Mutating a minibinder against a CENP-V/GFA domain protein

The target was a CENP-V/GFA domain-containing protein from Pseudomonadota, possibly a single domain of it.

Target sequence: MMSYSGSCACKEISFSFDLDPMMHFMCHCTDCQVMFNGSFEGYAISEDELKIEGNLSNFTYAGGSGLNLHVKYCGKCSTKIYTKPDILQGMIYVPAGLLREQIEFKPKVEIWAGSRPSWTNKPSTLVESYDENGTIERISSLLENLDQRV

Starting binder sequence: NEELEMMILIHKEEAERVFRKIEEKGKNVPKAARIMEDAEEKFEKAAEEGDQEAMLKILRKASRDLLRVLNQ

The two are predicted to dock like this:
């Protein structure tokens, strides 16, 4: 089984991980829309899986829970590599676009669905849809997804 | 604490996922097995004490140790 790998737009940052993502998900919150010019689309993996070469810059902000999120990005080309949410200890989110040729993005969960941009449609792959932050429900979906991998 | 309990379950599965990947590659499997055994002993002791923070820390350390083995 091949490793997954990618890089920022200018190639100064590269990364890899070996295991299939735990979850494919979307977040429609307004912070994500500002940072990603549209809903966040990406993968949940364990922070400890990610191998990085190059120097990441950081931007930290307080999310809807009041706990911090840490966005790691390339300081030269602005490509966001991952986000670390403090509320989900040891988990990170990797934007789907970085892996577009290796993983078909099939979101199973969406959060902040009430903020979904009016010009977009709900993906047919969704199993769970939460109007707000569905942290506990999102964790439950990760456990169900992990159980189904065998 | 419901959130902490869920994070423990996620990281327990993560350690098992990494171990299965090591088994698939067939390199350093005995070392990985010893990491799992040590983690299981420590996890059981922490669980007997009701120390959920220690349980999570033990699982994350095991995952990190297993990932080092996987990358050797």

Every structure and every effect on binding described here came from a model's predictions, and none was measured.

The first mutant was Lys21Glu + Arg60Lys. On the binder's first helix, Lys21 only grazed the target's Met1, Asp18 and Leu19, while on its third helix Arg60 formed salt bridges with the target's Glu47 and Asp48. The predicted effect was strongly negative, and the model could not place the binder reliably. Lysine may have bridged the two acids less well than arginine's broad guanidinium group, or the new glutamate may have been repelled by the target's Asp18.

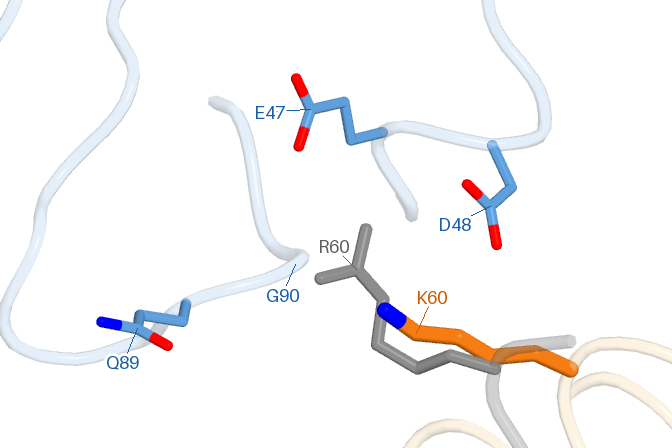
Arg60Lys beside the target's Glu47 and Asp48, with the old side chain in gray, the new one in orange and target residues in blue. These views use one predicted model apiece and draw its polar contacts as dashes; the text follows the consensus of the predictions, so the two can differ.

Glu3Leu + Leu67Met, also made from the starting design, changed a first-helix residue lying against the target's Ile136 and a third-helix residue lying against its Asp48 and Glu49. This mutant came out far behind in the prediction. Leu3 moved to the target's Ile87 and Ile139, and Met67 kept only Glu49. Leucine among isoleucines looked chemically reasonable, and the contacts did not clearly explain so large a drop.

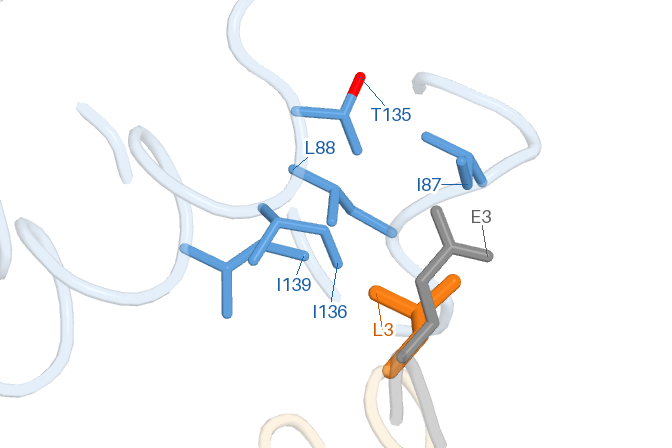
Glu3Leu near the target's Ile87, Ile136 and Ile139.

Met6Phe replaced a first-helix methionine that rested on the target's Ile139. By the model, this mutant was much less likely to bind, and no trustworthy arrangement of the complex emerged. Although both side chains are hydrophobic, a rigid ring may have fitted this surface less readily than a flexible chain.

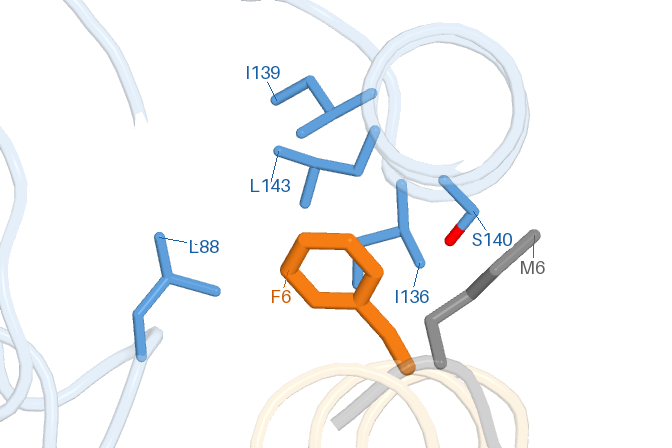
Met6Phe with the target's Leu88, Ile136, Ile139 and Leu143.

Glu14Leu removed a first-helix glutamate that touched the target's Met22 and Ser46 and sat close to the like charge of its Glu49. The mutation was predicted to be harmful. Leu14 touched Ser46 and Glu49 but not Met22. The binder's His11 also lost its hydrogen bond to the backbone of the target's Gln89, and the binder's Arg17 lost its salt bridge to Glu49. Relieving the repulsion was apparently not enough when the replacement offered nothing to polar neighbors.

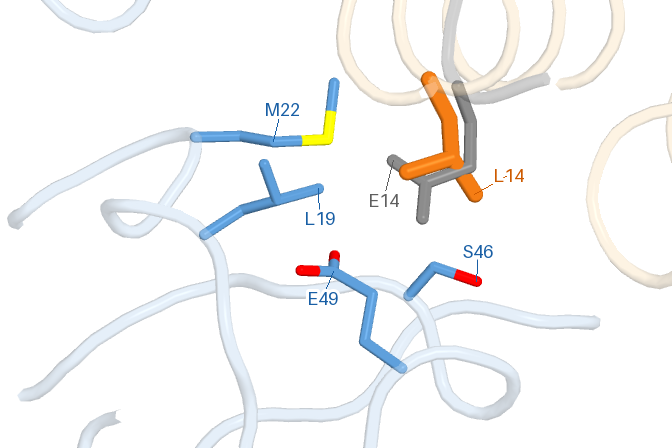
Glu14Leu among the target's Met22, Ser46 and Glu49.

Arg17Lys + Arg64His altered two binder arginines. Arg17 lay against the target's Leu19 and Leu146, hydrogen-bonded to the backbone of Asp20 and paired with Glu49, while Arg64 touched the target's Asp48. The pair came out far behind in the prediction, with no dependable binding position. Lysine offers fewer hydrogen bonds and histidine is short and mostly neutral, so either could have suited this acidic surface less well.

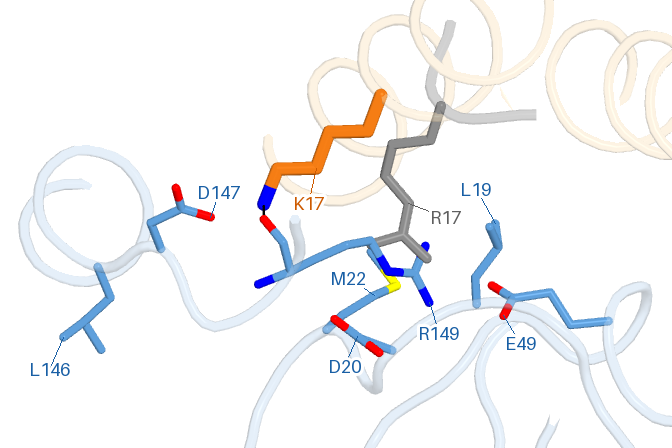
Arg17Lys near the target's Leu19, Asp20, Glu49 and Leu146.

Leu9Arg changed a first-helix leucine in contact with the target's Leu143. The predicted effect was positive, and this mutant became the best design so far. Arg9 reached the target's Glu144 and formed a salt bridge, while the binder's distant Asn71 gained a hydrogen bond to the target's Asp18. A long, positive side chain probably suited the acidic edge of this target helix.

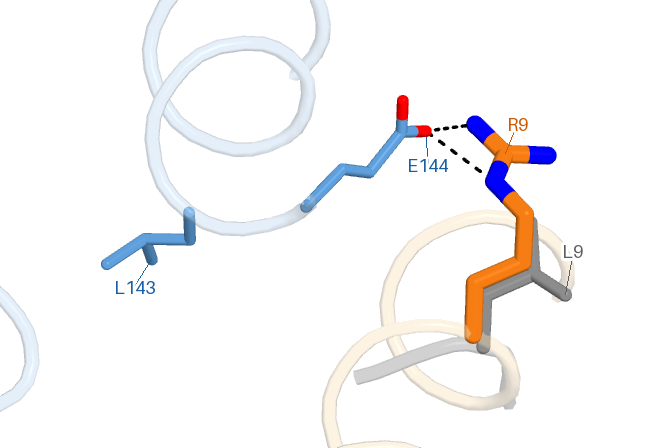
Leu9Arg beside the target's Leu143 and Glu144.

With Arg9 in place, Val18Ala + Leu70Ile changed the binder residues touching the target's Leu19 and Asp18, respectively. The model rated this mutant far less likely to bind. Ala18 merely brushed the target's Val150, and Ile70 had no lasting contact. The binder shifted, and its His11 lost the hydrogen bond to the target's Gln89. The original side chains may have helped hold the binder in register, though their roles were not separated.

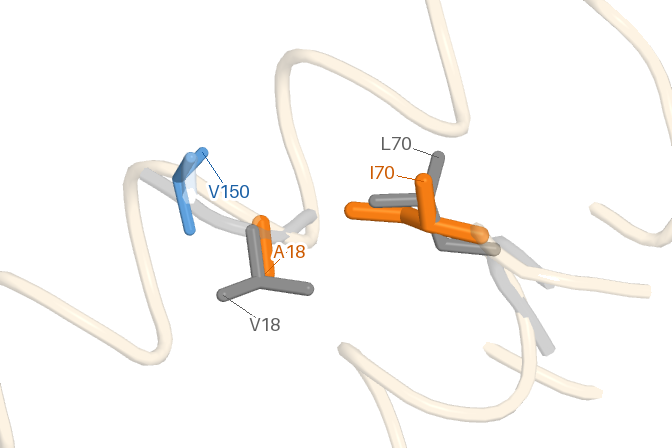
Leu70Ile and Val18Ala with the target's Val150, the old binder laid onto the new pose.

Val18Met + Asn71Asp again replaced the valine against the target's Leu19, along with a third-helix asparagine that hydrogen-bonded to the target's Asp18 and Lys51. The combination was predicted to be very harmful, leaving the binder's placement uncertain. Aspartate could have repelled the target's Asp18, and methionine may have fitted poorly in the valine's place.

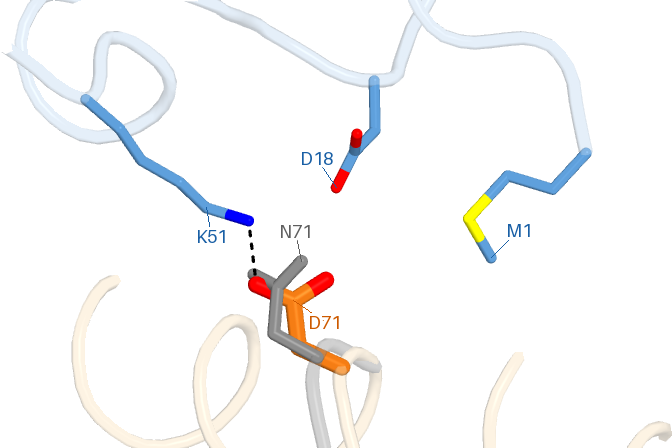
Asn71Asp near the target's Asp18 and Lys51.

Met6Phe + Glu13Lys came next. In the best design so far, Met6 touched the target's Ile136, Glu137 and Ser140, and Glu13 lay near the like charge of the target's Asp147. The mutant came out behind in the prediction. Yet Phe6 spread across the target's Leu88, Ile136, Ile139, Ser140 and Leu143, and Lys13 touched Glu144 and formed a salt bridge with Asp147. These attractive contacts did not explain the result, although the earlier Met6Phe mutant cast suspicion on the ring.

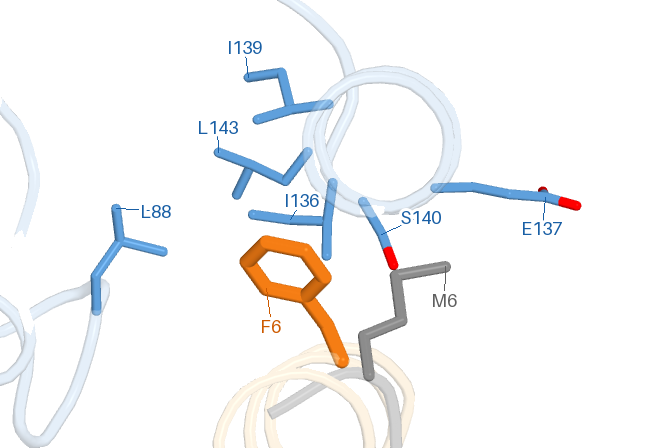
Met6Phe among the target's Leu88, Ile136, Ile139, Ser140 and Leu143.

Glu14His + Asn71Arg replaced the glutamate beside the target's Met22, Ser46 and Glu49, and the asparagine bonded to its Asp18 and Lys51. This pair came out ahead in the prediction and joined Arg9 in the best design so far. His14 kept Met22 and Ser46 and hydrogen-bonded to Glu49, which leucine could not do. Arg71 made a salt bridge with Asp18 and a hydrogen bond to the backbone of Glu49, despite lying against the positive Lys51. The binder's Arg17 gave up its bonds to the target's Asp20 and Glu49. Both new residues plausibly complemented the target's acids, but neither was tested alone.

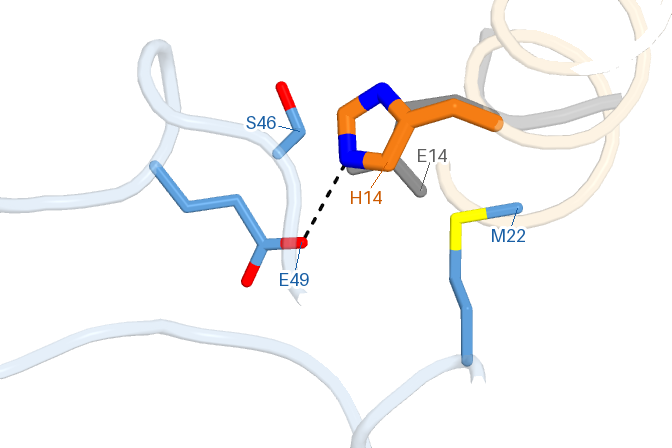
Glu14His with the target's Met22, Ser46 and Glu49.

Val18Tyr + Leu67Lys changed the valine on the target's Leu19 and the leucine lying across its Asp18, Asp48 and Glu49. The predicted effect was sharply negative, and the model found no convincing way to seat the binder. Tyrosine may have been too bulky, or lysine may have filled the leucine's space poorly despite its complementary charge.

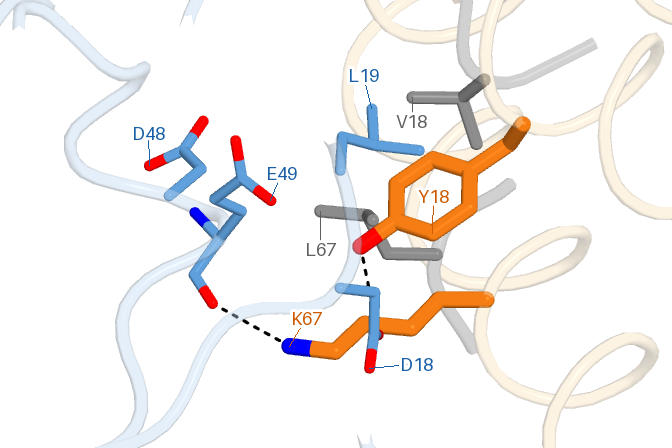
Leu67Lys and Val18Tyr near the target's Asp18, Leu19, Asp48 and Glu49.

His11Leu replaced the first-helix histidine that hydrogen-bonded to the backbone of the target's Gln89 and rested on Gly90. This single mutation made the binder much less likely to bind, by the model. Leu11 held no consistent contact, while the binder's His14 and Leu56 lost the target's Met22 and Gln89, respectively. The histidine's hydrogen bond, which a leucine side chain cannot make, probably anchored the binder to this loop.

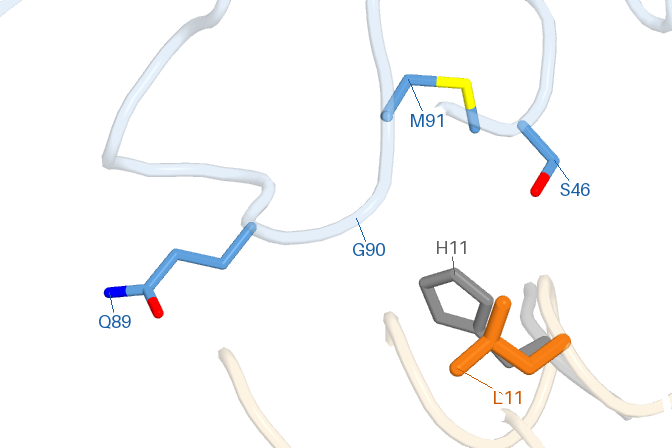
His11Leu beside the target's Gln89, Gly90 and Met91.

Arg9Trp exchanged the arginine paired with the target's Glu144 for a large aromatic residue. The mutant fell behind in the prediction. Trp9 lay against the target's Leu143 and Glu144 but made no salt bridge. As with the original leucine, hydrophobic contact seemed to be worth less here than positive charge.

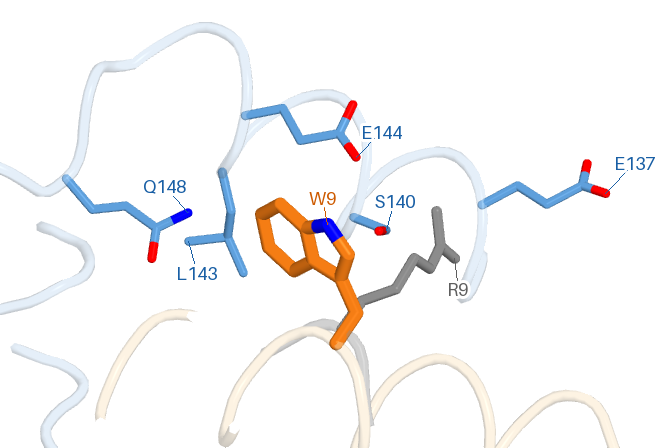
Arg9Trp near the target's Leu143 and Glu144.

Arg9Asp + Arg17Phe changed the same arginine together with Arg17, which by then touched the target's Met22 and paired with its Asp147. The predicted effect was negative. Asp9 touched only the target's Leu143, and Phe17 settled against its Leu19 and Arg149. Losing both salt bridges was a likely cause, though the binder's Ile10, Glu13 and Val18 also lost hydrophobic partners.

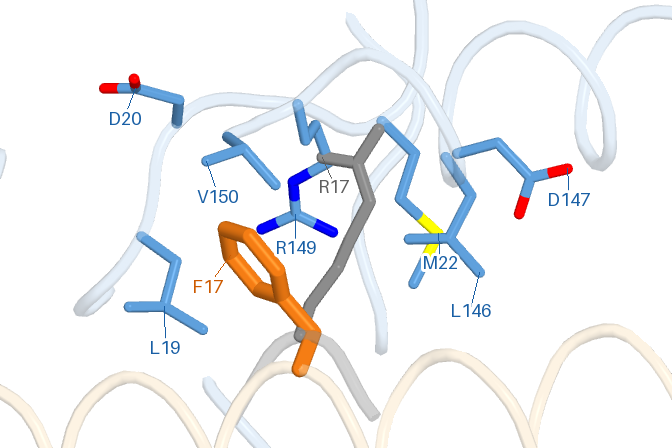
Arg17Phe among the target's Leu19, Met22, Asp147 and Arg149.

Met7Ala + Lys25Leu altered two first-helix residues: Met7 lay against the target's Leu88 and Gln89, and Lys25 scarcely reached its Met1. The pair was predicted to be helpful and was carried forward. Ala7 only skimmed its former partners, but Leu25 settled against Met1, and the binder's Ile10 gained contact with the target's Leu88. The smaller residue may have let the helix sit closer to that loop, or the new hydrophobic contact with Met1 may have supplied the gain.

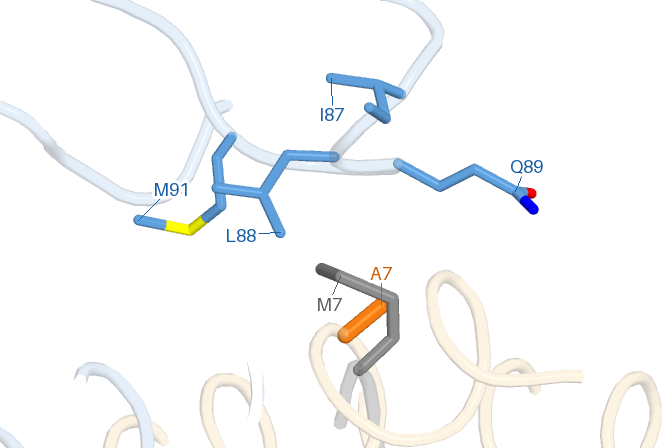
Met7Ala beside the target's Leu88 and Gln89.

Leu67Arg replaced the leucine spanning the target's Asp18, Asp48 and Glu49. It came out far behind the best design so far in the prediction. Arg67 touched Asp48 and Glu49 and hydrogen-bonded to the backbone of Asp48, but left Asp18 and formed no salt bridge. The binder's His14 lost its hydrogen bond to the target's Glu49, and its Arg64 lost Asp48. Together with the methionine and lysine mutants, this suggested that leucine's compact shape mattered more here than matching the surrounding charge.

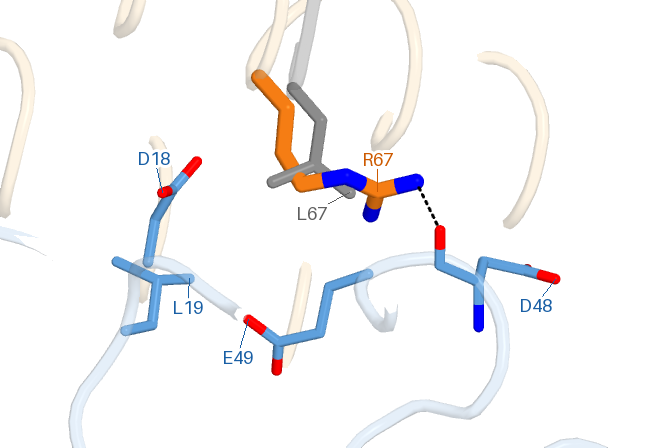
Leu67Arg among the target's Asp18, Asp48 and Glu49.

The best design overall carried Met7Ala + Leu9Arg + Glu14His + Lys25Leu + Asn71Arg. It came out far ahead of the starting design in the prediction, with a confidently modelled interface.

Final binder sequence: NEELEMAIRIHKEHAERVFRKIEELGKNVPKAARIMEDAEEKFEKAAEEGDQEAMLKILRKASRDLLRVLRQ

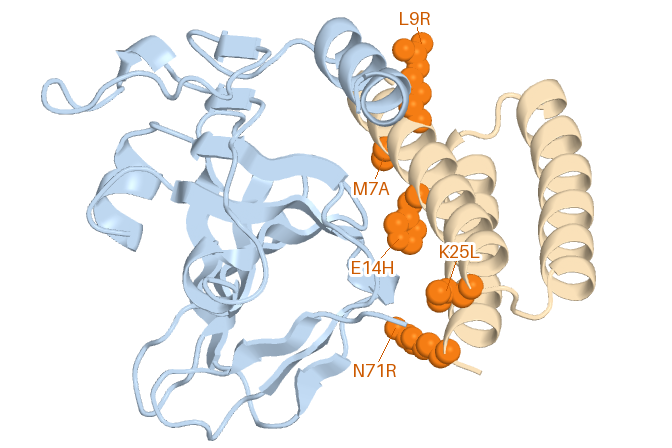
The whole final complex, with the target in pale blue, the binder in pale orange and side chains that differ from the start as orange spheres.

Against this target, the predictions favored a first helix with flexible Met6 and aliphatic Ile10 over the hydrophobic surface formed by the target's Met22, Leu88, Met91, Ile136, Ile139 and Leu143. They also favored His11 bonding to the backbone of the target's Gln89, and a polar partner for its Glu49, such as His14. Val18 remained against the target's Leu19, and a small residue at binder position 7 was favored in combination with a hydrophobic one at 25. Arginine was the preferred residue at position 9, although in the final model it touched the target's Ser140 rather than bridging to Glu144, so that salt bridge was less certain than the preference. On the third helix, the favored design set Arg60, Arg64 and Arg71 against the target's Glu47, Asp48 and Asp18, with Leu67 and Leu70 providing close contact.

The predictions argued against phenylalanine at binder position 6, tryptophan at 9, leucine at 11 or 14, and arginine at 67. Replacing Val18, Arg17, Arg60 or Arg64 also fared badly, though only ever alongside another mutation. Overall, the model favored positive and hydrogen-bonding side chains where they could reach the target's acids without disturbing the fit of their neighbors.